Researcher: The target is the HPt domain of the chemotaxis protein CheA from Treponema pallidum, and the binder is an antibody Fv.

Target sequence: MPMSDYLDAGNEELLKDFFSEAEQQVEQLESNILVIEQDPTNRDAVDEIFRAAHTLKGGAATVEMHELSGFTHAVEDLLDGIRSEKVTVDGAVVDLLLTSLDVIKAMLESR

Starting design: VH: QITLKESGPTLVKPTQTLTLTCSFSGFSLSTPYVAVGWIRQPPGKALEWLALISSSDLEIHTTSLKTRLTISKDTSKNQVVLTMTNMDPVDTATYYCARILSESSFAFGALDIWGQGTTVTVSS VL: ELVLTQPPSVSAAPGQKVTISCSGSSSNLEDLDVSWYQQLPGTAPKLLIYDNNKRASGIPDRFSGSKSGTSATLGITGLQTGDEADYYCGTFASLKQGVVFGGGTELTVL

This is the structural model for those sequences.
Amino acid sequence: MPMSDYLDAGNEELLKDFFSEAEQQVEQLESNILVIEQDPTNRDAVDEIFRAAHTLKGGAATVEMHELSGFTHAVEDLLDGIRSEKVTVDGAVVDLLLTSLDVIKAMLESR
Amino acid sequence: QITLKESGPTLVKPTQTLTLTCSFSGFSLSTPYVAVGWIRQPPGKALEWLALISSSDLEIHTTSLKTRLTISKDTSKNQVVLTMTNMDPVDTATYYCARILSESSFAFGALDIWGQGTTVTVSS
Amino acid sequence: ELVLTQPPSVSAAPGQKVTISCSGSSSNLEDLDVSWYQQLPGTAPKLLIYDNNKRASGIPDRFSGSKSGTSATLGITGLQTGDEADYYCGTFASLKQGVVFGGGTELTVL
Repeated sequence: MPMSDYLDAGNEELLKDFFSEAEQQVEQLESNILVIEQDPTNRDAVDEIFRAAHTLKGGAATVEMHELSGFTHAVEDLLDGIRSEKVTVDGAVVDLLLTSLDVIKAMLESR
Repeated sequence: QITLKESGPTLVKPTQTLTLTCSFSGFSLSTPYVAVGWIRQPPGKALEWLALISSSDLEIHTTSLKTRLTISKDTSKNQVVLTMTNMDPVDTATYYCARILSESSFAFGALDIWGQGTTVTVSS
Repeated sequence: ELVLTQPPSVSAAPGQKVTISCSGSSSNLEDLDVSWYQQLPGTAPKLLIYDNNKRASGIPDRFSGSKSGTSATLGITGLQTGDEADYYCGTFASLKQGVVFGGGTELTVL
């Protein structure tokens, strides 16, 4: 279902607030991805990236932006692999996270 | 200590309007990422969520009862009020209020603290 | 619209293990967090599990939760007669639908 189903008179301000909060989570993602780029052993930064992705997934699911929620779910799975030490943080992983962030930004802008 | 308590009439007649108040302590709806919800349970039946109101003034109502439900808050009194119009004997239930925590203004989590419930009978 | 389906009843002997399932009618449940509630006879529900697998404060570790795909599971080991209760799963489905509960499962400890 397109976002227009949430643009009735009661939901327009809610969607503005969602996108404002989503932009804050994107900023948290970006800043913490840059931290692990410089220090791949920074577990607090990994945890913050995971938290921000989880919040984006939950918010996107509740506003029925299913492509965004599905994509952030996949990002969460990568981050869980990092937290469980199944995935080693290296330049390729950081590039994948930054590319994923660009995809998230594009999905939010296409609203 | 976080507590919620439901109050209101225990007997209403068909067609009347029910007004229930949830009085709570130990938290405030002036802080972000919290909501209070109303849930009912007819005798011997499952839980049914009715409505919630959040600290960010978000109001959501169950779709089947949306036209009959009004939810409001008085943050200074730590109260949330539910109003349900046109009561019918099938609305006989125990009514609970509960706190809902969330990670954001739009992603609500579990109902972590419940009131004891108040039983409302709708009978002529 | 999301519907959560639970078995109407389960039973097991004291000391045994039981699982209670909660199946979502749509794939959206994959992206949502599930919670579990215990309702002892004549009492209000109490939160057991939140965020799929995290125990609420004071809940013993013989209660566990998991989620895979569109199904969530509550596990209870070391069953006690005091565990006889109704168990509900729940989730916040969307801003349109709000909170959804399963139909509940009556646990009998024989």

Where does the antibody sit?

Modeller: On a mostly helical surface, around target L14 to E21, H54 to E64 and H66 to H73, plus Y6 in a loop. The heavy-chain CDR3 reaches target E21 and T62, the light-chain CDR3 meets T62 and E64, and the light-chain CDR1 lies by H54 and H73. Numbering is sequential along each chain, not by an antibody scheme. All structures and binding outcomes here are computational estimates, not measurements.

Researcher: What does light-chain D31E+A93G+K96R do?

Modeller: It is predicted to strengthen binding greatly, and becomes the working design. The longer light-chain E31 trades hydrogen bonds to target S69 and H73 for packing along S69, G70 and H73. Light-chain R96 forms a salt bridge with target E64, where lysine lay against Y6, and light-chain G93 only grazes target A61. Heavy-chain F106 also gains contact with target T62 and V63. The mutations arrive together, so none can take the credit.

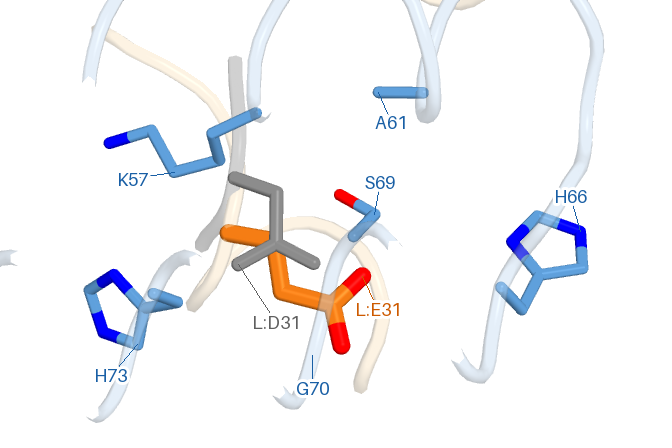
Light-chain D31E, with the old side chain gray, the new one orange and target residues, including S69, G70 and H73, blue. Throughout, dashed lines are the polar contacts of just the one model drawn; the text follows the consensus of the predictions, so the two can differ.

Researcher: And light-chain N28D+R96N?

Modeller: Predicted affinity is about the same, so the working design stays. Light-chain N96 replaces the salt bridge to target E64 with a hydrogen bond and packing, which suggests a neutral polar partner can serve. Light-chain residue 28 only brushes target H66 either way.

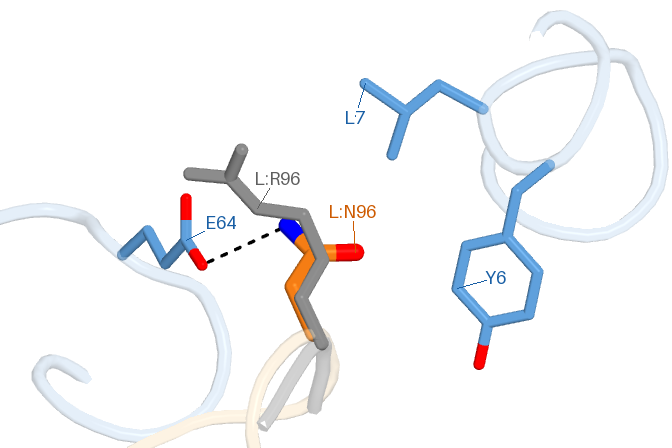
Light-chain R96N beside target Y6, L7 and E64.

Researcher: What about heavy-chain S105L?

Modeller: The modelled interaction hardly changes, and the mutation is set aside. Leucine keeps the backbone hydrogen bond to target E21 and substitutes packing for serine's side-chain bond. Nearby, heavy-chain S104 gains contact with target E21 while heavy-chain F106 loses it.

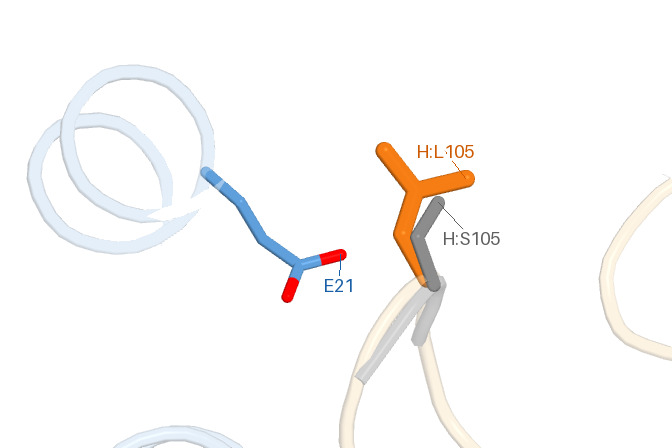
Heavy-chain S105L beside target E21.

Researcher: How does heavy-chain E103R+S105L fare?

Modeller: The modelled interface improves, and both mutations are carried forward. Heavy-chain R103 still rests against target H54 and T55, without glutamate's hydrogen bonds, and the leucine behaves as before. Since S105L alone is neutral, E103R probably supplies the gain, by itself or with the leucine. Removing a negative charge from a loop facing target D17 and E21 may help, though no new salt bridge appears.

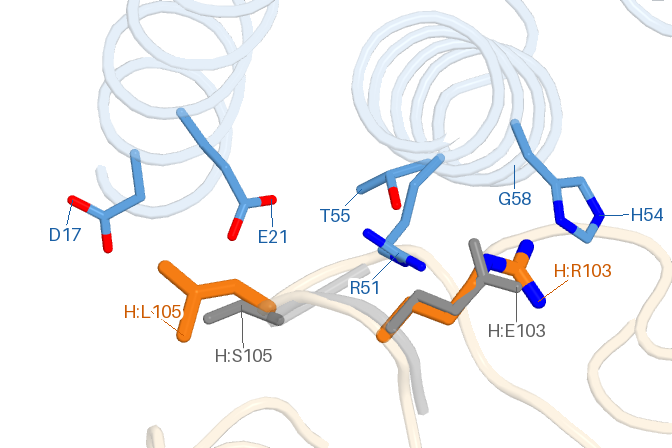
Heavy-chain E103R+S105L with target D17, E21, H54 and T55.

Researcher: What happens with heavy-chain S104T+A107F and light-chain R96E?

Modeller: Predicted affinity decreases sharply, so the design is dropped. Heavy-chain T104 loses serine's hydrogen bond to target E21. Heavy-chain F107 puts a ring against target G58 and T62, where a methyl group fitted against T55 and G58. Light-chain E96 reverses the charge and loses the salt bridge to target E64. Any of these could contribute.

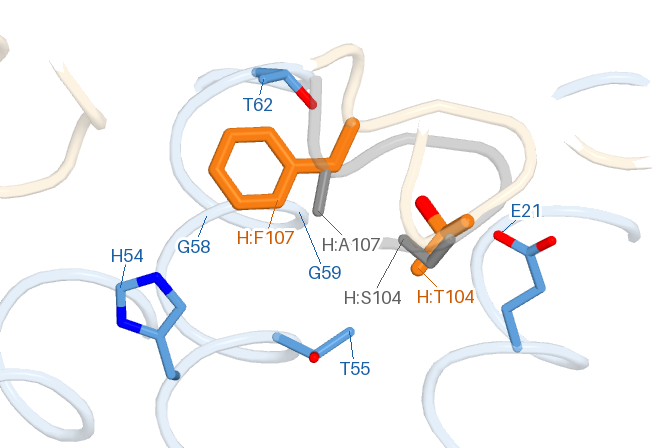
Heavy-chain S104T+A107F with target E21, T55, G58 and T62.

Researcher: And heavy-chain V34I?

Modeller: Predicted binding is essentially unchanged, and the mutation is not kept. Neither side chain at this CDR1 position touches the target consistently.

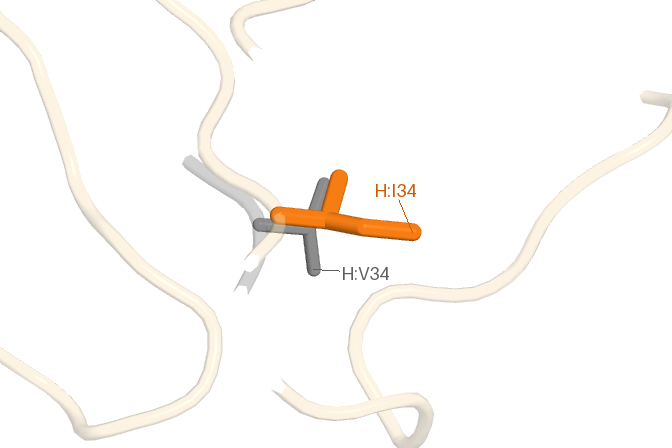
Heavy-chain V34I, with no target residue near enough to draw.

Researcher: What about heavy-chain A107T with light-chain E30S+F92N?

Modeller: The modelled interface deteriorates severely, and the working design stands. There, heavy-chain A107 sits against target T55 and G58, the light-chain E30 backbone bonds to target H73, and light-chain F92 covers target T62. The mutant cannot be placed reliably, so its contacts are unknown. Crowding by the branched threonine and loss of the aromatic ring are only possibilities.

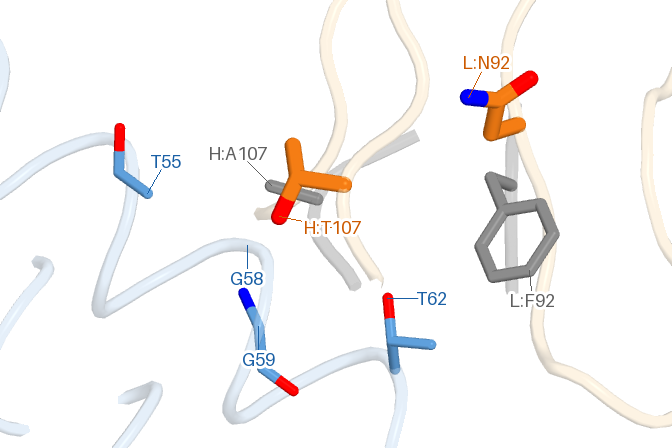
Heavy-chain A107T and light-chain F92N with target T55, G58, G59 and T62.

Researcher: What does heavy-chain I60V+A110P do?

Modeller: The modelled interaction gets slightly stronger, so both join the working design. Neither position makes a lasting target contact, before or after. Elsewhere, heavy-chain F106 gains a backbone hydrogen bond to target E21, and light-chain L95 exchanges target V63 for L14. Proline might stiffen the heavy-chain CDR3, but its effect is not separated from the valine's.

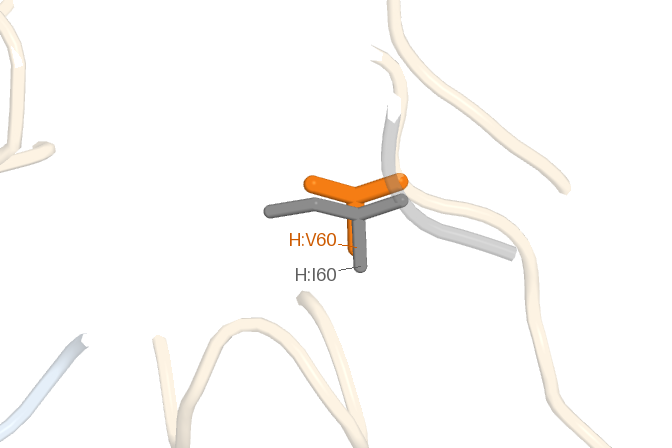
Heavy-chain I60V, with no target residue within drawing range.

Researcher: And heavy-chain V34I on this background?

Modeller: Predicted affinity again holds level, so valine stays. The position remains out of contact, and the shifts are elsewhere: heavy-chain F106 picks up packing against target E21, while light-chain L95 leaves target L14.

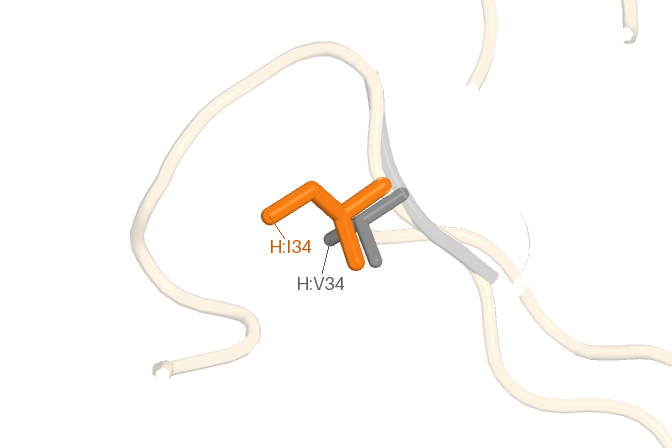
Heavy-chain V34I, with no target residue close enough to show.

Researcher: How about heavy-chain L111I?

Modeller: Predicted affinity increases slightly, and the mutation is kept. Neither isomer engages the target steadily, but heavy-chain F106 gains packing against target E21. V34I produces that same contact without benefit, so the contacts do not explain the gain.

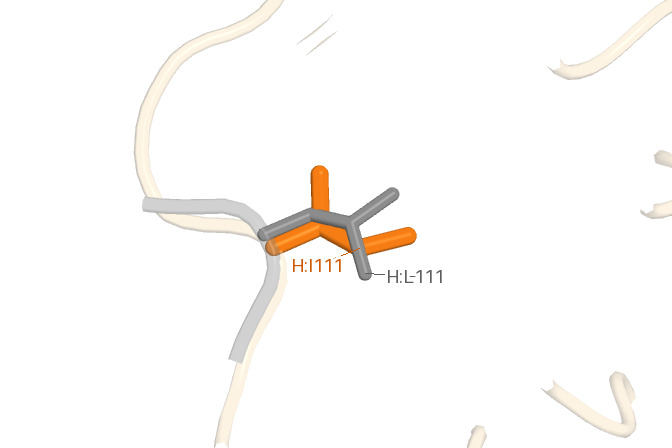
Heavy-chain L111I, with no target residue near enough to appear.

Researcher: What comes of heavy-chain S104N with light-chain L95V?

Modeller: The pair is predicted to weaken binding greatly and is discarded. Heavy-chain N104 lies against target T55 instead of bonding to E21, and the backbones of heavy-chain L105 and F106 lose their bonds to that glutamate too. Light-chain V95 keeps its backbone bond to target T62 but packs against L14 instead of Y6 and T62. The broken network around target E21 is a plausible cause, though the valine may share the blame.

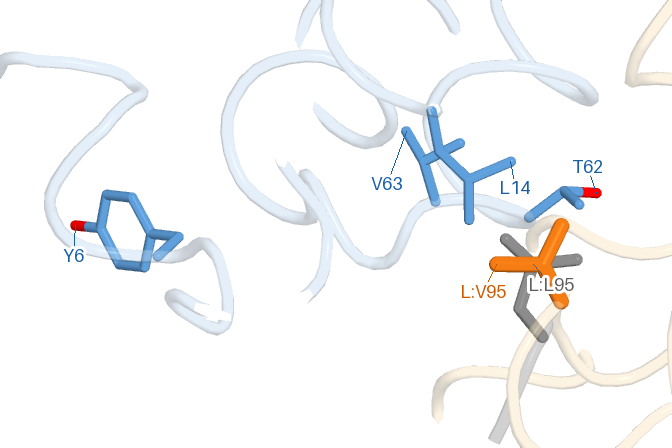
Light-chain L95V among target Y6, L14, T62 and V63.

Researcher: And heavy-chain S104E alone?

Modeller: The modelled interaction gets much weaker, so serine stays. Its small hydroxyl group hydrogen-bonds to target E21, whereas glutamate brings a second negative charge close to it. Heavy-chain F106 also loses packing with target E21 and V63, and heavy-chain A107 with target T55. Repulsion and extra bulk probably unsettle the loop.

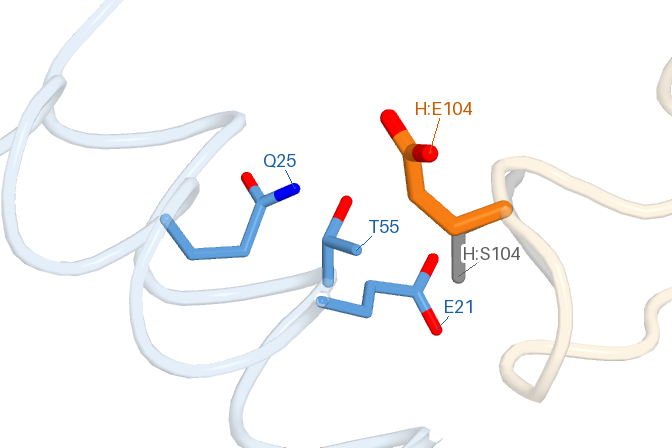
Heavy-chain S104E with target E21, Q25 and T55.

Researcher: What does light-chain E30Y+R96Y give?

Modeller: Predicted affinity decreases, and neither is kept. Light-chain Y30 retains the backbone bond to target H73 and adds packing with G70 and H73. Light-chain Y96 touches target L7 and E64 and bonds to the D8 backbone, but cannot form the salt bridge. Since asparagine there gives up that bridge harmlessly, heavy-chain F106 losing its hold on target E21 may matter more.

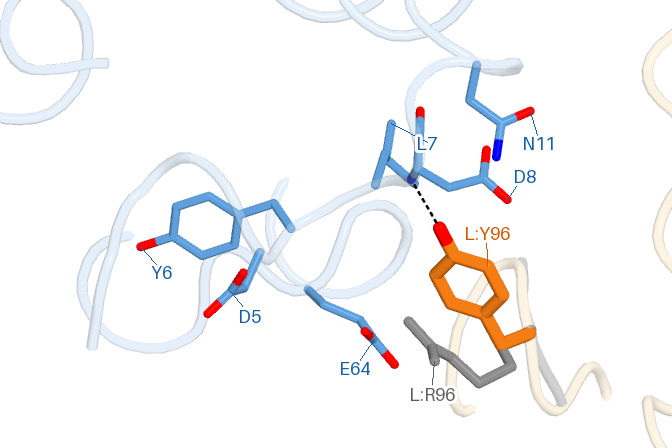
Light-chain R96Y with target Y6, L7, D8 and E64.

Researcher: And light-chain R96K?

Modeller: It makes no appreciable difference to predicted binding, so arginine remains. Lysine is also positive, preserves the salt bridge to target E64 and adds contact with Y6.

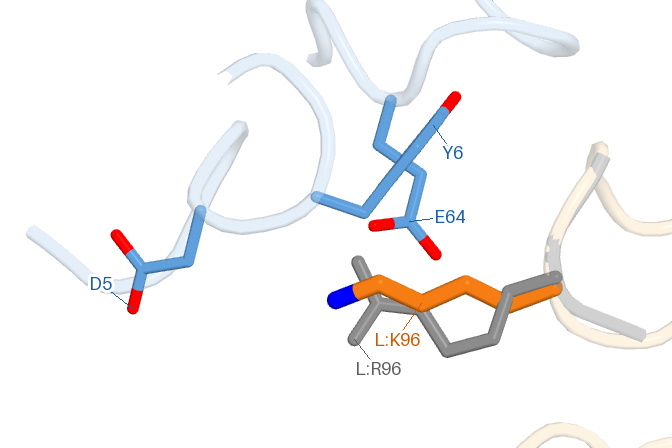
Light-chain R96K beside target D5, Y6 and E64.

Researcher: What about light-chain D33S+S94H+R96K?

Modeller: The modelled interface deteriorates badly, and the design is dropped. In the working design, light-chain D33 hydrogen-bonds to target H54, and light-chain S94 to target E64. The mutant's placement is too uncertain to read contacts from. R96K alone is neutral, so suspicion falls on D33S, S94H or the combination.

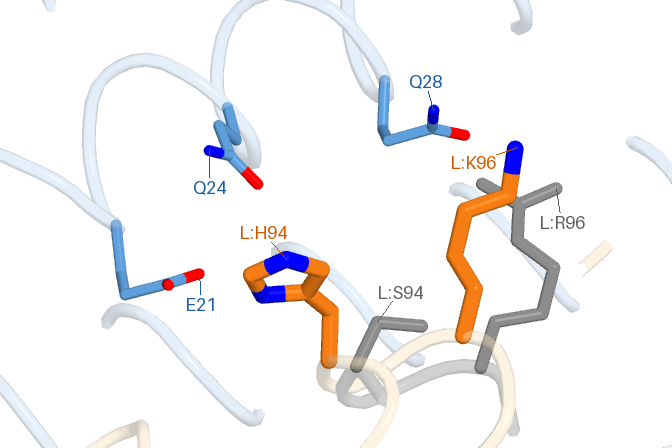
Light-chain S94H+R96K, with the old binder overlaid on the new pose, near target E21, Q24 and Q28.

Researcher: How does light-chain E31F+R96K do?

Modeller: The modelled interaction is about as strong as before, and the working design is unchanged. Light-chain F31 covers target G70 and H73 but gives up K57 and S69, while light-chain K96 makes its salt bridge with target D5. Light-chain position 31 apparently does not need a charge.

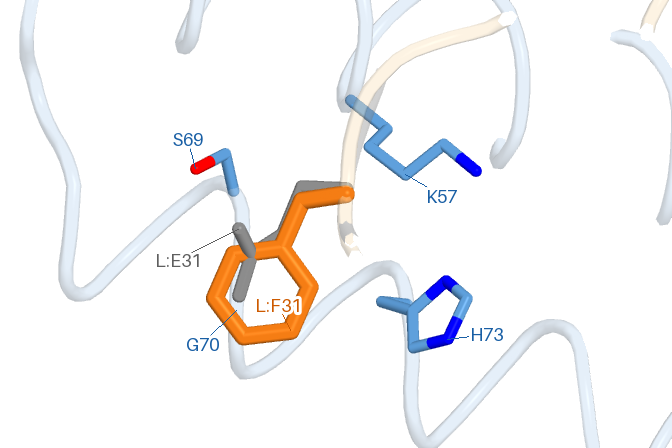
Light-chain E31F with target K57, S69, G70 and H73.

Researcher: And heavy-chain F106Y+F108L with light-chain F92M?

Modeller: Predicted affinity decreases steeply, so all three phenylalanines stay. Heavy-chain F106 nestles among target L14, D17, F18, E21, T62 and V63, whereas tyrosine packs only against D17 and F18 and loses the backbone bond to E21. Its hydroxyl may suit this partly hydrophobic pocket poorly. However, heavy-chain L108 also loses a faint contact with target T62, and light-chain M92 merely skims that threonine where the ring lay against it, so the cause is not isolated.

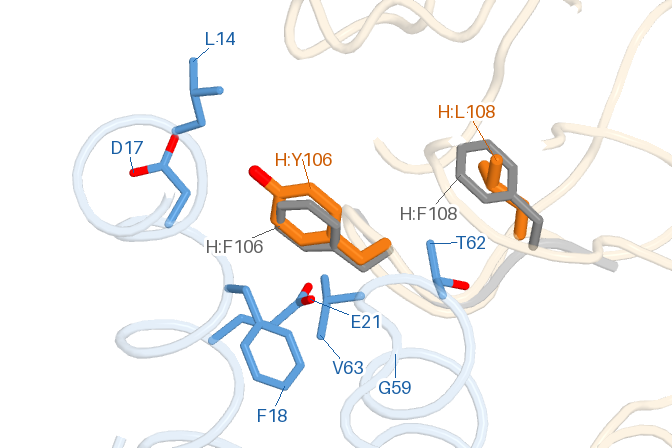
Heavy-chain F106Y+F108L with target L14, D17, F18, E21, T62 and V63.

Researcher: What happens with heavy-chain L105R and light-chain S94H?

Modeller: Together they are predicted to weaken binding, and are not adopted. Heavy-chain R105 gains a salt bridge to target D17 and keeps its backbone bond to E21, but heavy-chain S104 and F106 lose their hydrogen bonds to that glutamate. Light-chain H94 touches target T62 and E64 without serine's bond to E64. The new bridge seems not to repay those losses.

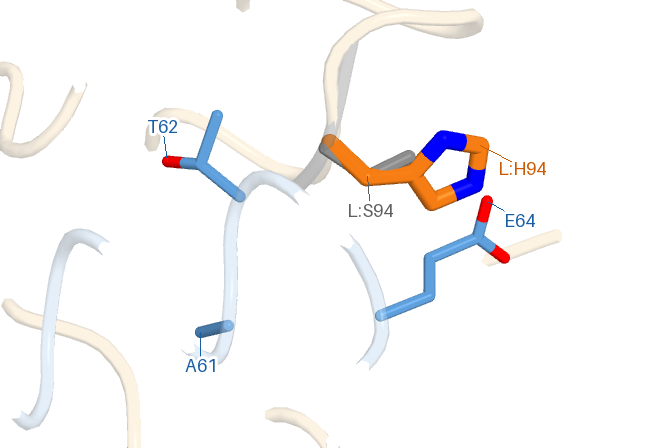
Light-chain S94H beside target A61, T62 and E64.

Researcher: And light-chain E31D+R96K?

Modeller: Predicted affinity barely moves, so the working design stays. Light-chain D31 hydrogen-bonds to target H73 in place of glutamate's broader packing, and light-chain K96 leaves target E64 for M3. Restoring both starting residues at no clear cost hints that light-chain A93G matters in the first design, although the background now differs.

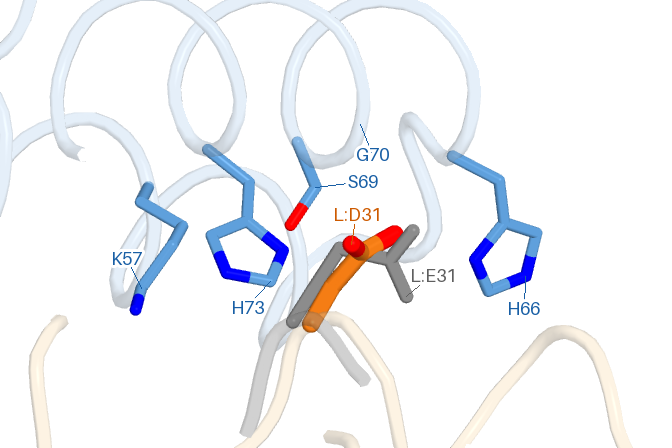
Light-chain E31D with target K57, S69, G70 and H73.

Researcher: Which design is best overall?

Modeller: The one carrying heavy-chain I60V+E103R+S105L+A110P+L111I and light-chain D31E+A93G+K96R. It is predicted to bind far more strongly than the start, and its interface is modelled with confidence.

Final design: VH: QITLKESGPTLVKPTQTLTLTCSFSGFSLSTPYVAVGWIRQPPGKALEWLALISSSDLEVHTTSLKTRLTISKDTSKNQVVLTMTNMDPVDTATYYCARILSRSLFAFGPIDIWGQGTTVTVSS VL: ELVLTQPPSVSAAPGQKVTISCSGSSSNLEELDVSWYQQLPGTAPKLLIYDNNKRASGIPDRFSGSKSGTSATLGITGLQTGDEADYYCGTFGSLRQGVVFGGGTELTVL

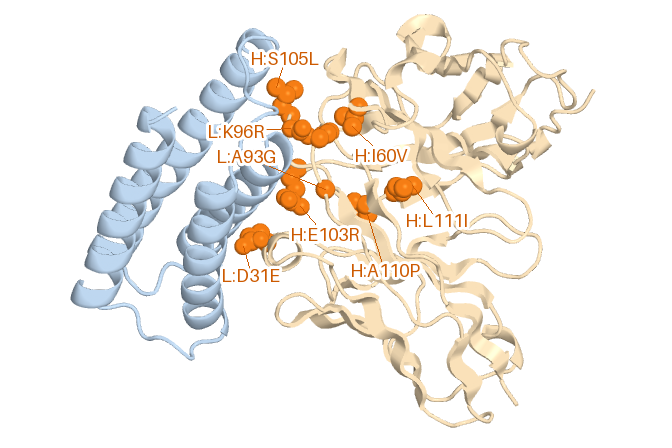
The whole final complex, with the target pale blue, the binder pale orange and side chains that differ from the start as orange spheres.

Researcher: So what does this target want from a binder?

Modeller: The predictions favor a heavy-chain CDR3 with phenylalanine at 106, seated between target L14, F18 and V63, and with target E21 held by a serine at 104 and the backbone of 105 and 106. In the same loop they favor arginine over glutamate at 103, at least alongside L105, and probably a small residue at 107 against target G58.

On the light chain, they favor keeping hydrophobic F92 and L95 against target T62, and the hydrogen-bonding D33 and S94 at target H54 and E64 respectively, along with G93, though this evidence comes from combined mutations. Light-chain positions 31 and 96 are more forgiving: the first accepts an acid or phenylalanine, the second arginine, lysine or asparagine.

The clearest thing to avoid is glutamate at heavy-chain 104, beside target E21. The predictions also disfavor designs that enlarge heavy-chain 104, 106 or 107, or that gain peripheral contacts while losing hydrogen bonds to target E21.